User: The target is a DUF2314 domain-containing protein from Acinetobacter: MYSLLDCIAQNNEHPTTFHIPDAEDIAQLKVGDFAKIVFLYDETVHTPHGVPVNSERMWIKITEINNSEFKGELDNEPNNKKLSLGMDIKFETKHICNVNFN

The starting antibody Fv is: VH: EVQLVESGGGLVQPGGSLRLSCAASGFTLINHYMSWVRQAPGKGLEWVATIRKGSSIAYYLDSVKGRFTISRDSSKNTLYLQMNSLRAEDTAVYYCAPSMGGSLGYWGQGTLVTVSS VL: DIQMTQSPSSLSASVGDRVTITCKASQNIIVILAWYQQKPGKAPKTLIYLAEYLQTGVPSRFSGSGSGTDFTLTISSLQPEDFATYFCLQAYSLTKTFGQGTKVEIK

Structure prediction before any mutation:
Amino acid sequence: MYSLLDCIAQNNEHPTTFHIPDAEDIAQLKVGDFAKIVFLYDETVHTPHGVPVNSERMWIKITEINNSEFKGELDNEPNNKKLSLGMDIKFETKHICNVNFN
Amino acid sequence: EVQLVESGGGLVQPGGSLRLSCAASGFTLINHYMSWVRQAPGKGLEWVATIRKGSSIAYYLDSVKGRFTISRDSSKNTLYLQMNSLRAEDTAVYYCAPSMGGSLGYWGQGTLVTVSS
Amino acid sequence: DIQMTQSPSSLSASVGDRVTITCKASQNIIVILAWYQQKPGKAPKTLIYLAEYLQTGVPSRFSGSGSGTDFTLTISSLQPEDFATYFCLQAYSLTKTFGQGTKVEIK
Repeated sequence: MYSLLDCIAQNNEHPTTFHIPDAEDIAQLKVGDFAKIVFLYDETVHTPHGVPVNSERMWIKITEINNSEFKGELDNEPNNKKLSLGMDIKFETKHICNVNFN
Repeated sequence: EVQLVESGGGLVQPGGSLRLSCAASGFTLINHYMSWVRQAPGKGLEWVATIRKGSSIAYYLDSVKGRFTISRDSSKNTLYLQMNSLRAEDTAVYYCAPSMGGSLGYWGQGTLVTVSS
Repeated sequence: DIQMTQSPSSLSASVGDRVTITCKASQNIIVILAWYQQKPGKAPKTLIYLAEYLQTGVPSRFSGSGSGTDFTLTISSLQPEDFATYFCLQAYSLTKTFGQGTKVEIK
């Protein structure tokens, strides 16, 4: 089981150490672009090198945009076995901590 | 602490030129979209120009396009607005602001431009 | 260009009143809307960004809501320092647009 971090709220609490994109970059996102999302895990998972983690920042390739709601495909190999590369992920504008334009 | 200080305003005749400066501290200016916004006496706020983070690509209000140029000097952490062919309707207080925090998050005190015969 | 229609243009209110100001965008701007307060002779001050998030240091009596085209700023209990002009801004387009402003005056 996982949830997604509200990155806007996190930036508000930690403005110098946790960044979010400028509004213009969020507004310019299109299908085929990438958004970085923070996955929060209920259980500790381990990296291939044995490092324990409770969250992962992973890229989503956007496949659908509907207002502030997004759908995309997970573009990182997750350490959480309940997730998989290419899995469909739903997220919102508030979950975006970074962008990459294709 | 984020600070923005606009300067370079003054009285100028129609057809004249002026260059506004916005000295930024507390953040790295080139990492953000930067905008100029103006306010004529007794009027509302009007966006003038935006420069893209990390580049010289810029966007302008239609009525200033071809007359105004937004630019920056990253070594001085300073934003500029070159205003040419000034008109009476350009009379305003000019503010600079970064798109920090998801919008125009911080504003300077403004600098007054008066275009009058 | 995206037009921002702000309502009302002015209002009179008493200390303690609940005040509601609206902005309507001519097209979908998702949640990329901010609210500003301006007092005479001063620069605008950010109140709300991304439709609903309070800027650091802004009192909790201010709140924002909305998405798409319809947005609202609410002051739950008006204070003497809240008499000012309020503006919305869409930053969805690279050619940004402000609403015309709402002047909040003492009744």

Where do they meet?

Advisor: Mainly at the target's acidic stretch from Asp22 to Gln28, with further contacts around Ile8, Asn67 and Thr93. Numbering is sequential along each chain, not a standard antibody scheme. All structures and outcomes here are computed predictions, untested by experiment.

User: With that design as the template, what does heavy-chain S99W do?

Advisor: It ranks far worse. Ser99, in CDR-H3, lies against the target's Asp22 and hydrogen-bonds to its Glu24. Tryptophan yields no reliable complex, probably because its bulk cannot fit this polar spot.

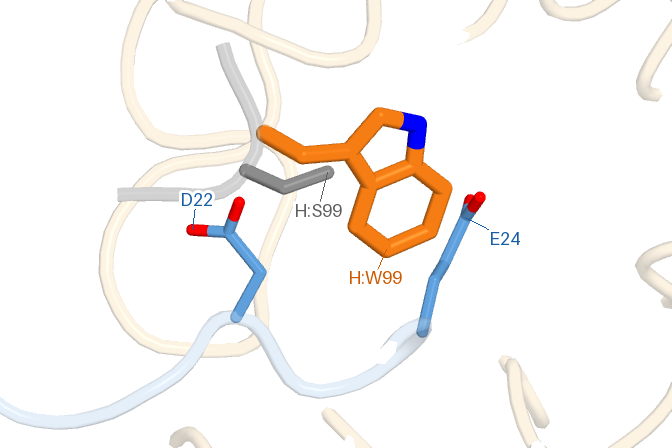
Heavy-chain S99W near Asp22 and Glu24, with the old side chain gray, the new one orange and target residues blue. The close-ups each come from a single predicted structure, whose polar contacts are dashed; only those that persist from model to model count as bonds in the text.

User: And heavy-chain Y33H/K53D?

Advisor: Predicted binding is greatly reduced, with no dependable structure. Tyr33, in CDR-H1, rests against the target's Asp22, Glu24 and Asp25 and hydrogen-bonds to Asp25 and Gln28. Lys53, in CDR-H2, forms a salt bridge with Asp25. Histidine has less reach and aspartate could repel Asp25, but their effects cannot be separated.

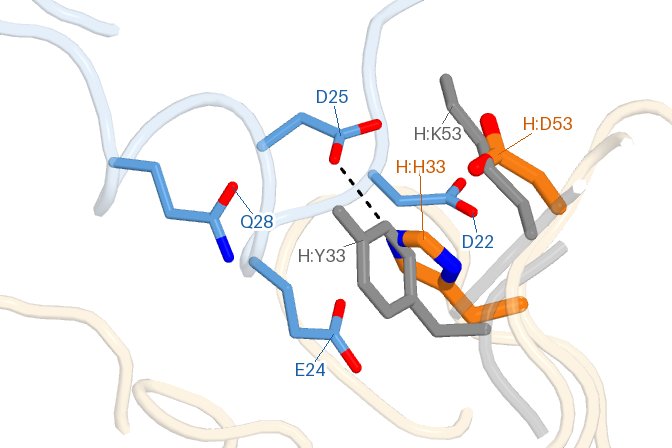
Heavy-chain Y33H/K53D with target Asp22, Glu24, Asp25 and Gln28.

User: What about heavy-chain Y33I/light-chain I32V?

Advisor: This candidate ranks far worse and finds no convincing placement. Isoleucine lacks Tyr33's hydroxyl, while valine shortens the CDR-L1 side chain that covers the target's Ile26 and Ala27. Either could be responsible.

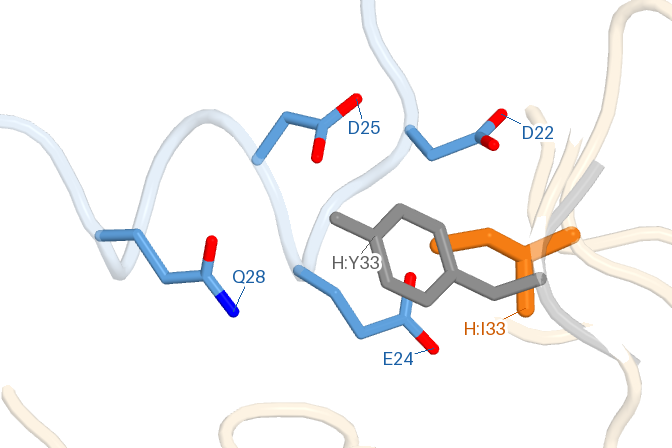
Heavy-chain Y33I with target Asp22, Glu24, Asp25 and Gln28.

User: How does light-chain I30H fare?

Advisor: Predicted binding is greatly improved, and it becomes the template. Ile30, in CDR-L1, touches the target's Asn67 and Ser68; histidine keeps only Asn67. However, light-chain Ser67 now meets Asn67 too, Val31 reaches Ser68 and Tyr53 reaches Lys94, while Leu50 leaves Ile8 and Tyr53 loses its hydrogen bond to Asp6. A polar ring may suit the asparagine and seat the light chain better.

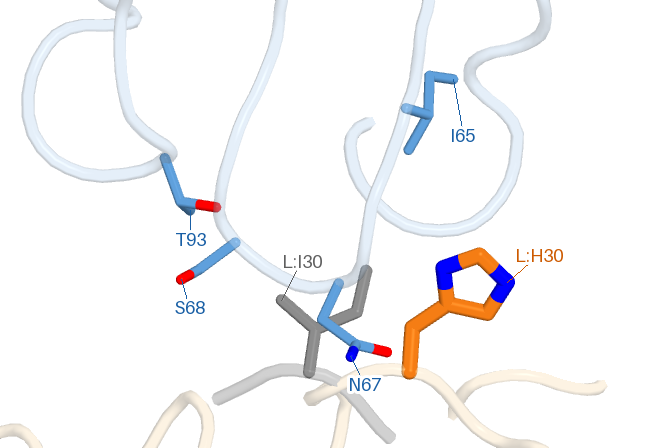
Light-chain I30H with target Ile65, Asn67, Ser68 and Thr93.

User: What happens with heavy-chain Y33Q?

Advisor: It ranks far worse, and the complex cannot be placed reliably. Glutamine can hydrogen-bond, but presumably cannot replace the ring's broad contact with the acidic stretch.

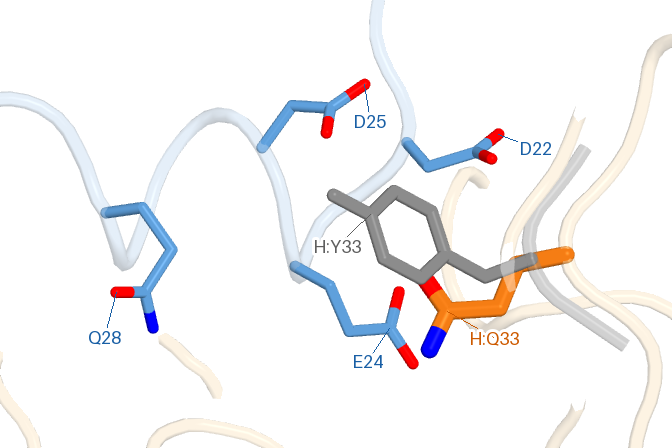
Heavy-chain Y33Q with target Asp22, Glu24, Asp25 and Gln28.

User: And heavy-chain Y33M?

Advisor: Predicted binding is sharply reduced. Methionine retains the backbone hydrogen bond to the target's Asp22 and the contact with Glu24, but loses the hydrogen bonds to Asp25 and Gln28. Heavy-chain Arg52 also lets go of Gln28, suggesting that tyrosine supports its neighbors' contacts.

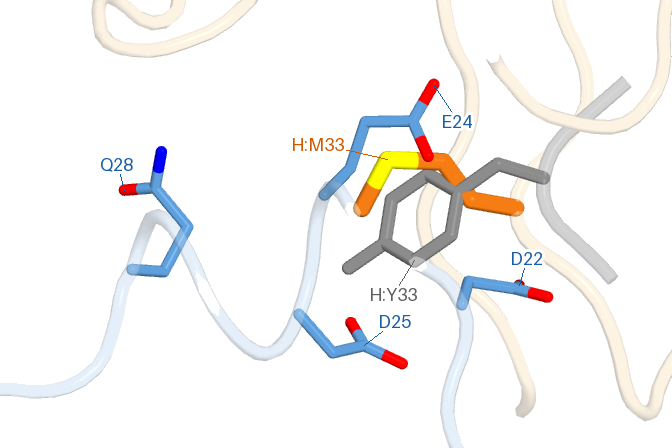
Heavy-chain Y33M with target Asp22, Glu24, Asp25 and Gln28.

User: What about heavy-chain Y33N/light-chain H30W?

Advisor: The pair ranks far worse, without a trustworthy structure. Asparagine is much shorter than tyrosine, and tryptophan may crowd the target's Asn67. Losing Tyr33 could suffice, so this says little about tryptophan.

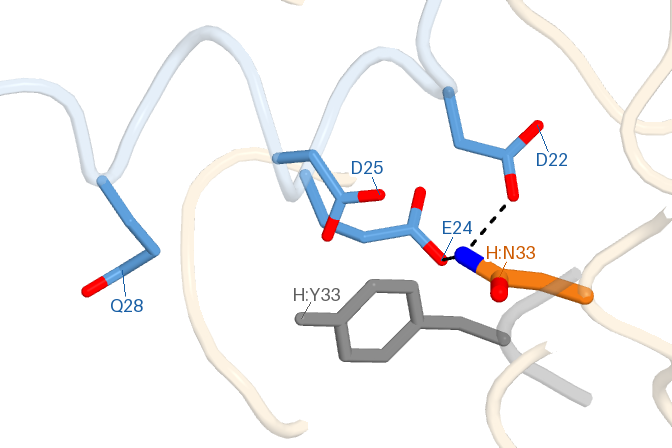
Heavy-chain Y33N with target Asp22, Glu24, Asp25 and Gln28.

User: How does heavy-chain Y33S do?

Advisor: It ranks far below the template, with no settled arrangement. Serine keeps a hydroxyl, but probably holds it too near the backbone to reach the target's Asp25 and Gln28.

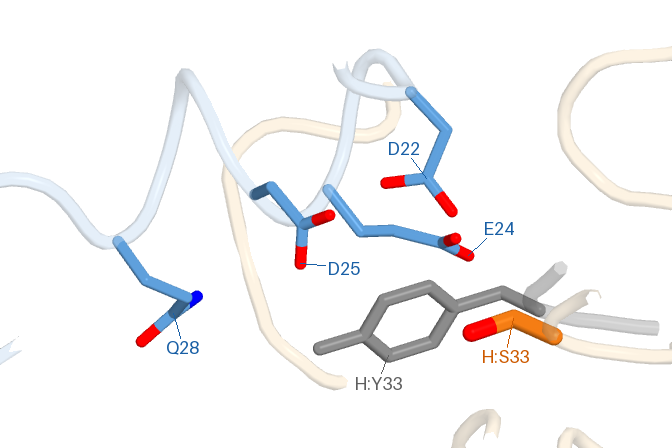
Heavy-chain Y33S with target Asp22, Glu24, Asp25 and Gln28.

User: And light-chain H30G?

Advisor: Predicted binding is reduced. Glycine only grazes the target's Asn67, and light-chain Ser67 loses it too. Light-chain Leu50 and Tyr53 regain their starting contacts with Ile8 and Asp6, as though the chain slips back without histidine.

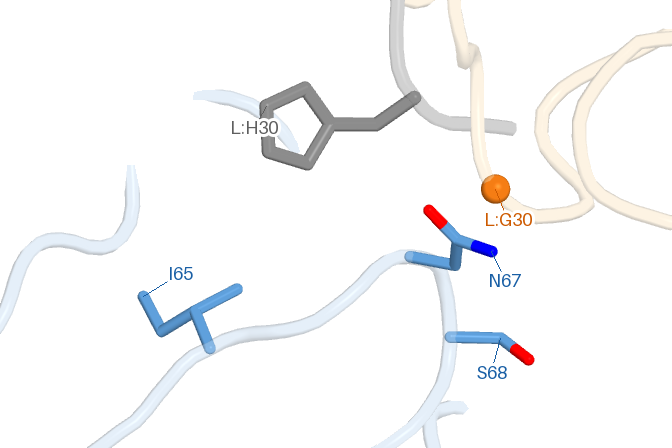
Light-chain H30G with target Ile65, Asn67 and Ser68.

User: What does light-chain N28S do?

Advisor: It ranks worse. Asn28, in CDR-L1, scarcely meets the target's Asn67 in this template, whereas serine hydrogen-bonds to it. The contacts do not explain the decline.

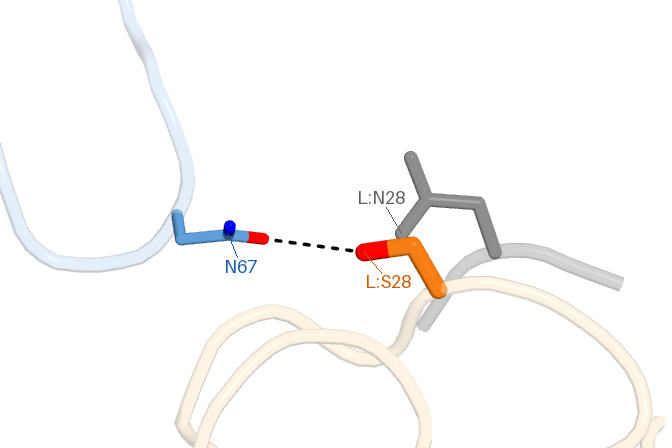
Light-chain N28S beside target Asn67.

User: What about light-chain I32M/Y53R?

Advisor: Predicted binding is greatly reduced, and no credible complex emerges. Flexible methionine may fit the target's Ile26 and Ala27 less snugly than isoleucine. Arginine replaces a CDR-L2 ring lying against Ile8 and Lys94, and could repel that lysine. Neither swap is isolated.

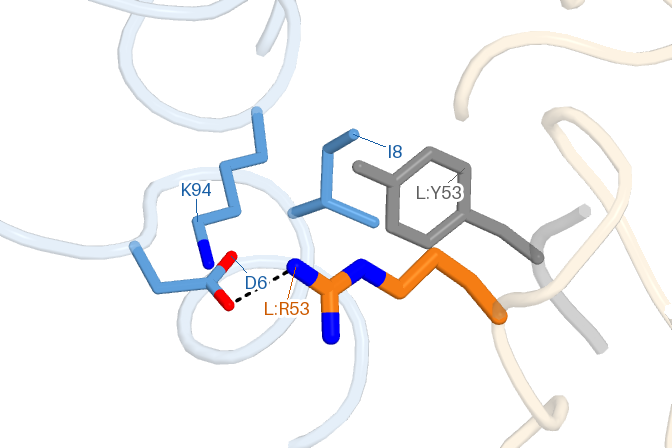
Light-chain Y53R with target Asp6, Ile8 and Lys94.

User: And heavy-chain M100L?

Advisor: It ranks better and is the new template. Met100, in CDR-H3, just brushes the target's Asp22, while leucine settles against Ala23. Heavy-chain Lys53 and Ser103 also gain packing against Asp25 and Pro15, respectively. The branched hydrophobic side chain may fit better beside alanine.

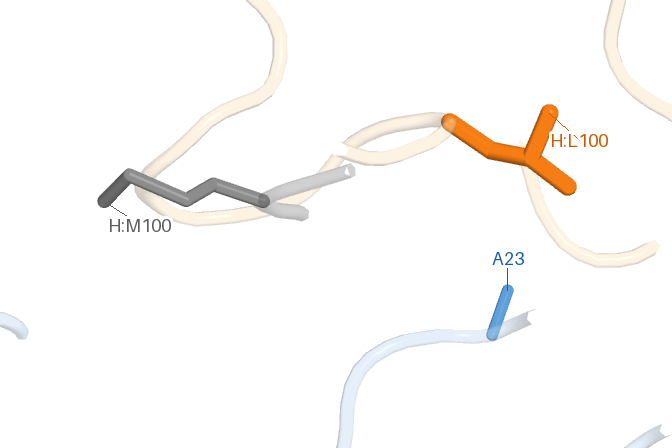
Heavy-chain M100L near target Ala23, with the old binder overlaid on the new pose.

User: How does light-chain H30I fare?

Advisor: The reversal ranks worse. Isoleucine still touches the target's Asn67, but light-chain Ser67 loses that residue and Val31 leaves Ser68. The starting contacts with Ile8 and Asp6 return, as with glycine, supporting the idea that histidine positions the chain.

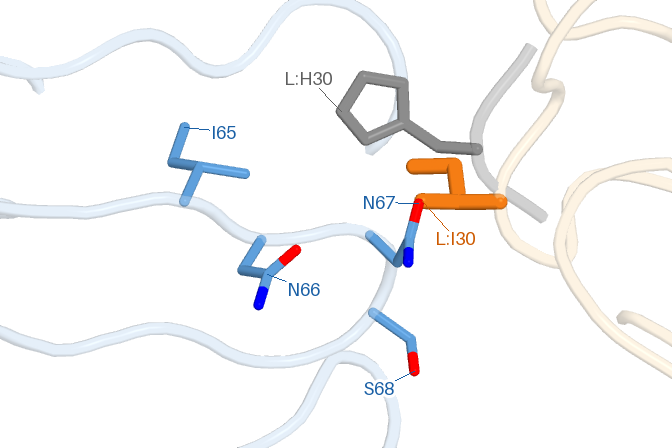
Light-chain H30I with target Ile65, Asn66, Asn67 and Ser68.

User: What about heavy-chain G105Q/light-chain Y53F?

Advisor: Predicted binding is improved, and both swaps enter the template. Phenylalanine keeps tyrosine's contacts with the target's Ile8 and Lys94, while neither residue at heavy-chain 105 steadily touches the target. CDR-H3 gives up its packing on Ala23 and Pro15 but gains backbone hydrogen bonds, from Leu100 and Gly101 to Asp22 and from Gly102 to Ala23. Glutamine might reshape the loop, though neither swap can be credited alone.

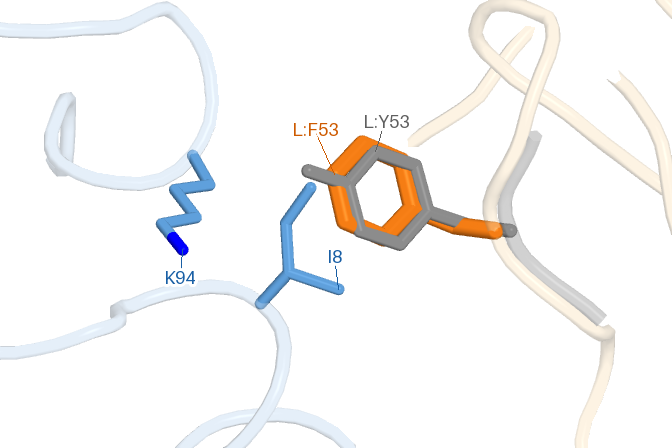
Light-chain Y53F with target Ile8 and Lys94.

User: And light-chain H30L/Y92L?

Advisor: This candidate ranks far worse. Leu30 touches the target's Asn67 but cannot make the hydrogen bond that histidine now forms with its backbone. Leu92, in CDR-L3, still meets Ala27, as tyrosine does. Heavy-chain Leu100 loses its bond to Asp22, and the Ala23 bond shifts from Gly102 to Gly101. Either swap may contribute.

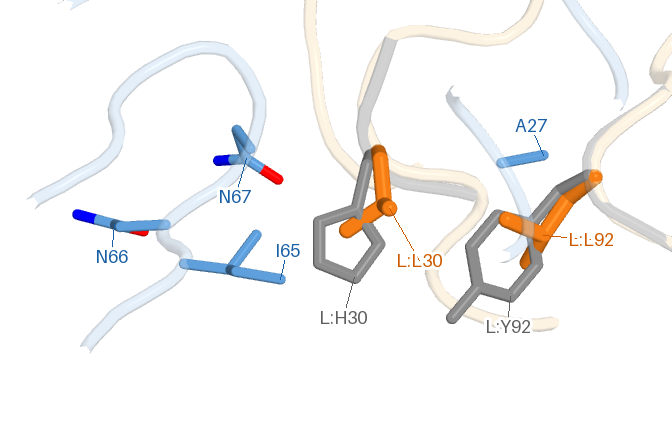
Light-chain H30L/Y92L with target Ala27, Ile65, Asn66 and Asn67.

User: What happens with heavy-chain H32K/light-chain Y49S?

Advisor: Predicted binding is much reduced, leaving the placement uncertain. His32, in CDR-H1, lies against the target's Asp22 and hydrogen-bonds to it, and framework Tyr49 covers Ile8. Lysine may miss that geometry despite its complementary charge, or serine may leave a gap.

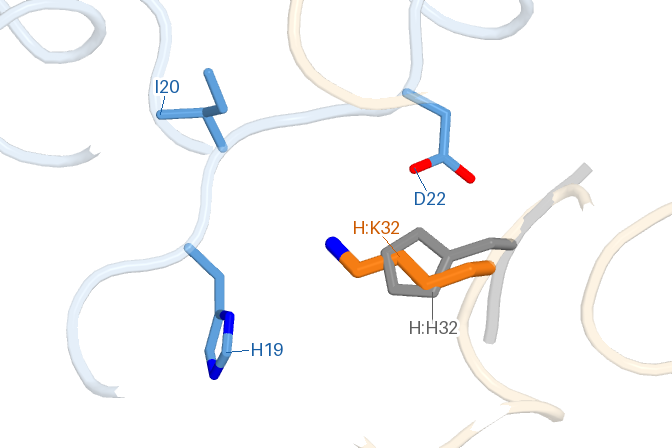
Heavy-chain H32K with target His19, Ile20 and Asp22.

User: And light-chain F53W?

Advisor: It ranks worse, so Phe53 stays. Tryptophan keeps the contacts with the target's Ile8 and Lys94, and light-chain Tyr49 gains a hydrogen bond to Asn12. The larger ring may fit awkwardly, but the contacts show no clear cause.

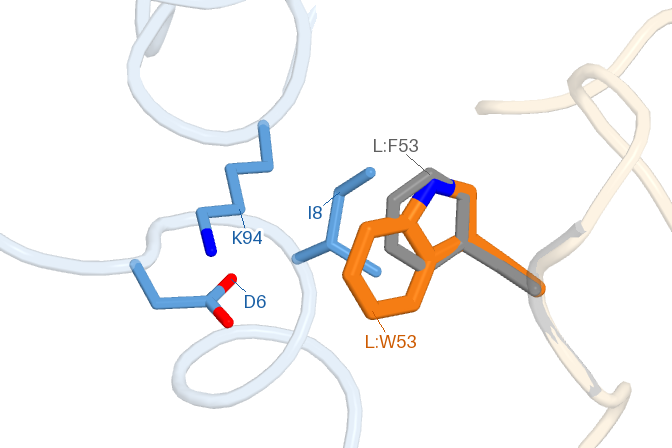
Light-chain F53W with target Asp6, Ile8 and Lys94.

User: Which design is best overall?

Advisor: The one carrying heavy-chain M100L/G105Q and light-chain I30H/Y53F, which ranks far better than the start and has a confidently predicted interface: VH: EVQLVESGGGLVQPGGSLRLSCAASGFTLINHYMSWVRQAPGKGLEWVATIRKGSSIAYYLDSVKGRFTISRDSSKNTLYLQMNSLRAEDTAVYYCAPSLGGSLQYWGQGTLVTVSS VL: DIQMTQSPSSLSASVGDRVTITCKASQNIHVILAWYQQKPGKAPKTLIYLAEFLQTGVPSRFSGSGSGTDFTLTISSLQPEDFATYFCLQAYSLTKTFGQGTKVEIK

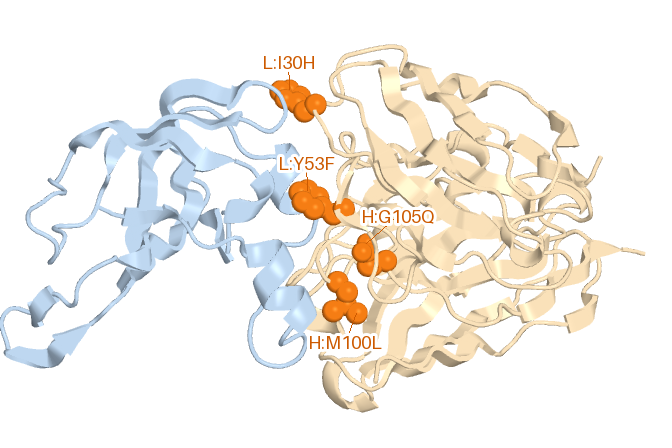
The final complex, with the target pale blue, the binder pale orange and changed side chains as orange spheres.

User: What does this target want from a binder?

Advisor: The predictions favor precisely placed hydrogen bonds and positive charges along its acidic stretch. Heavy-chain Tyr33 is central, seemingly needing both ring and hydroxyl, and every candidate replacing it ranks far worse. Around it, heavy-chain His32 and the CDR-H3 backbone hold Asp22, small Ser99 meets Glu24, and Arg52 meets Gln28. Heavy-chain Lys53 and light-chain Lys96 pair with Asp25 and Glu24. Leucine is preferred to methionine at heavy-chain 100, and Gln105 is supported only together with light-chain Phe53.

In the light chain, the predictions favor polar His30 at the target's Asn67, hydrophobic Ile32 over Ile26 and Ala27, and a modest aromatic ring at 53 against Ile8 and Lys94. They argue against tryptophan at heavy-chain 99 or light-chain 53, glycine or isoleucine at light-chain 30, and serine at light-chain 28. An extra hydrogen bond alone does not guarantee better predicted binding.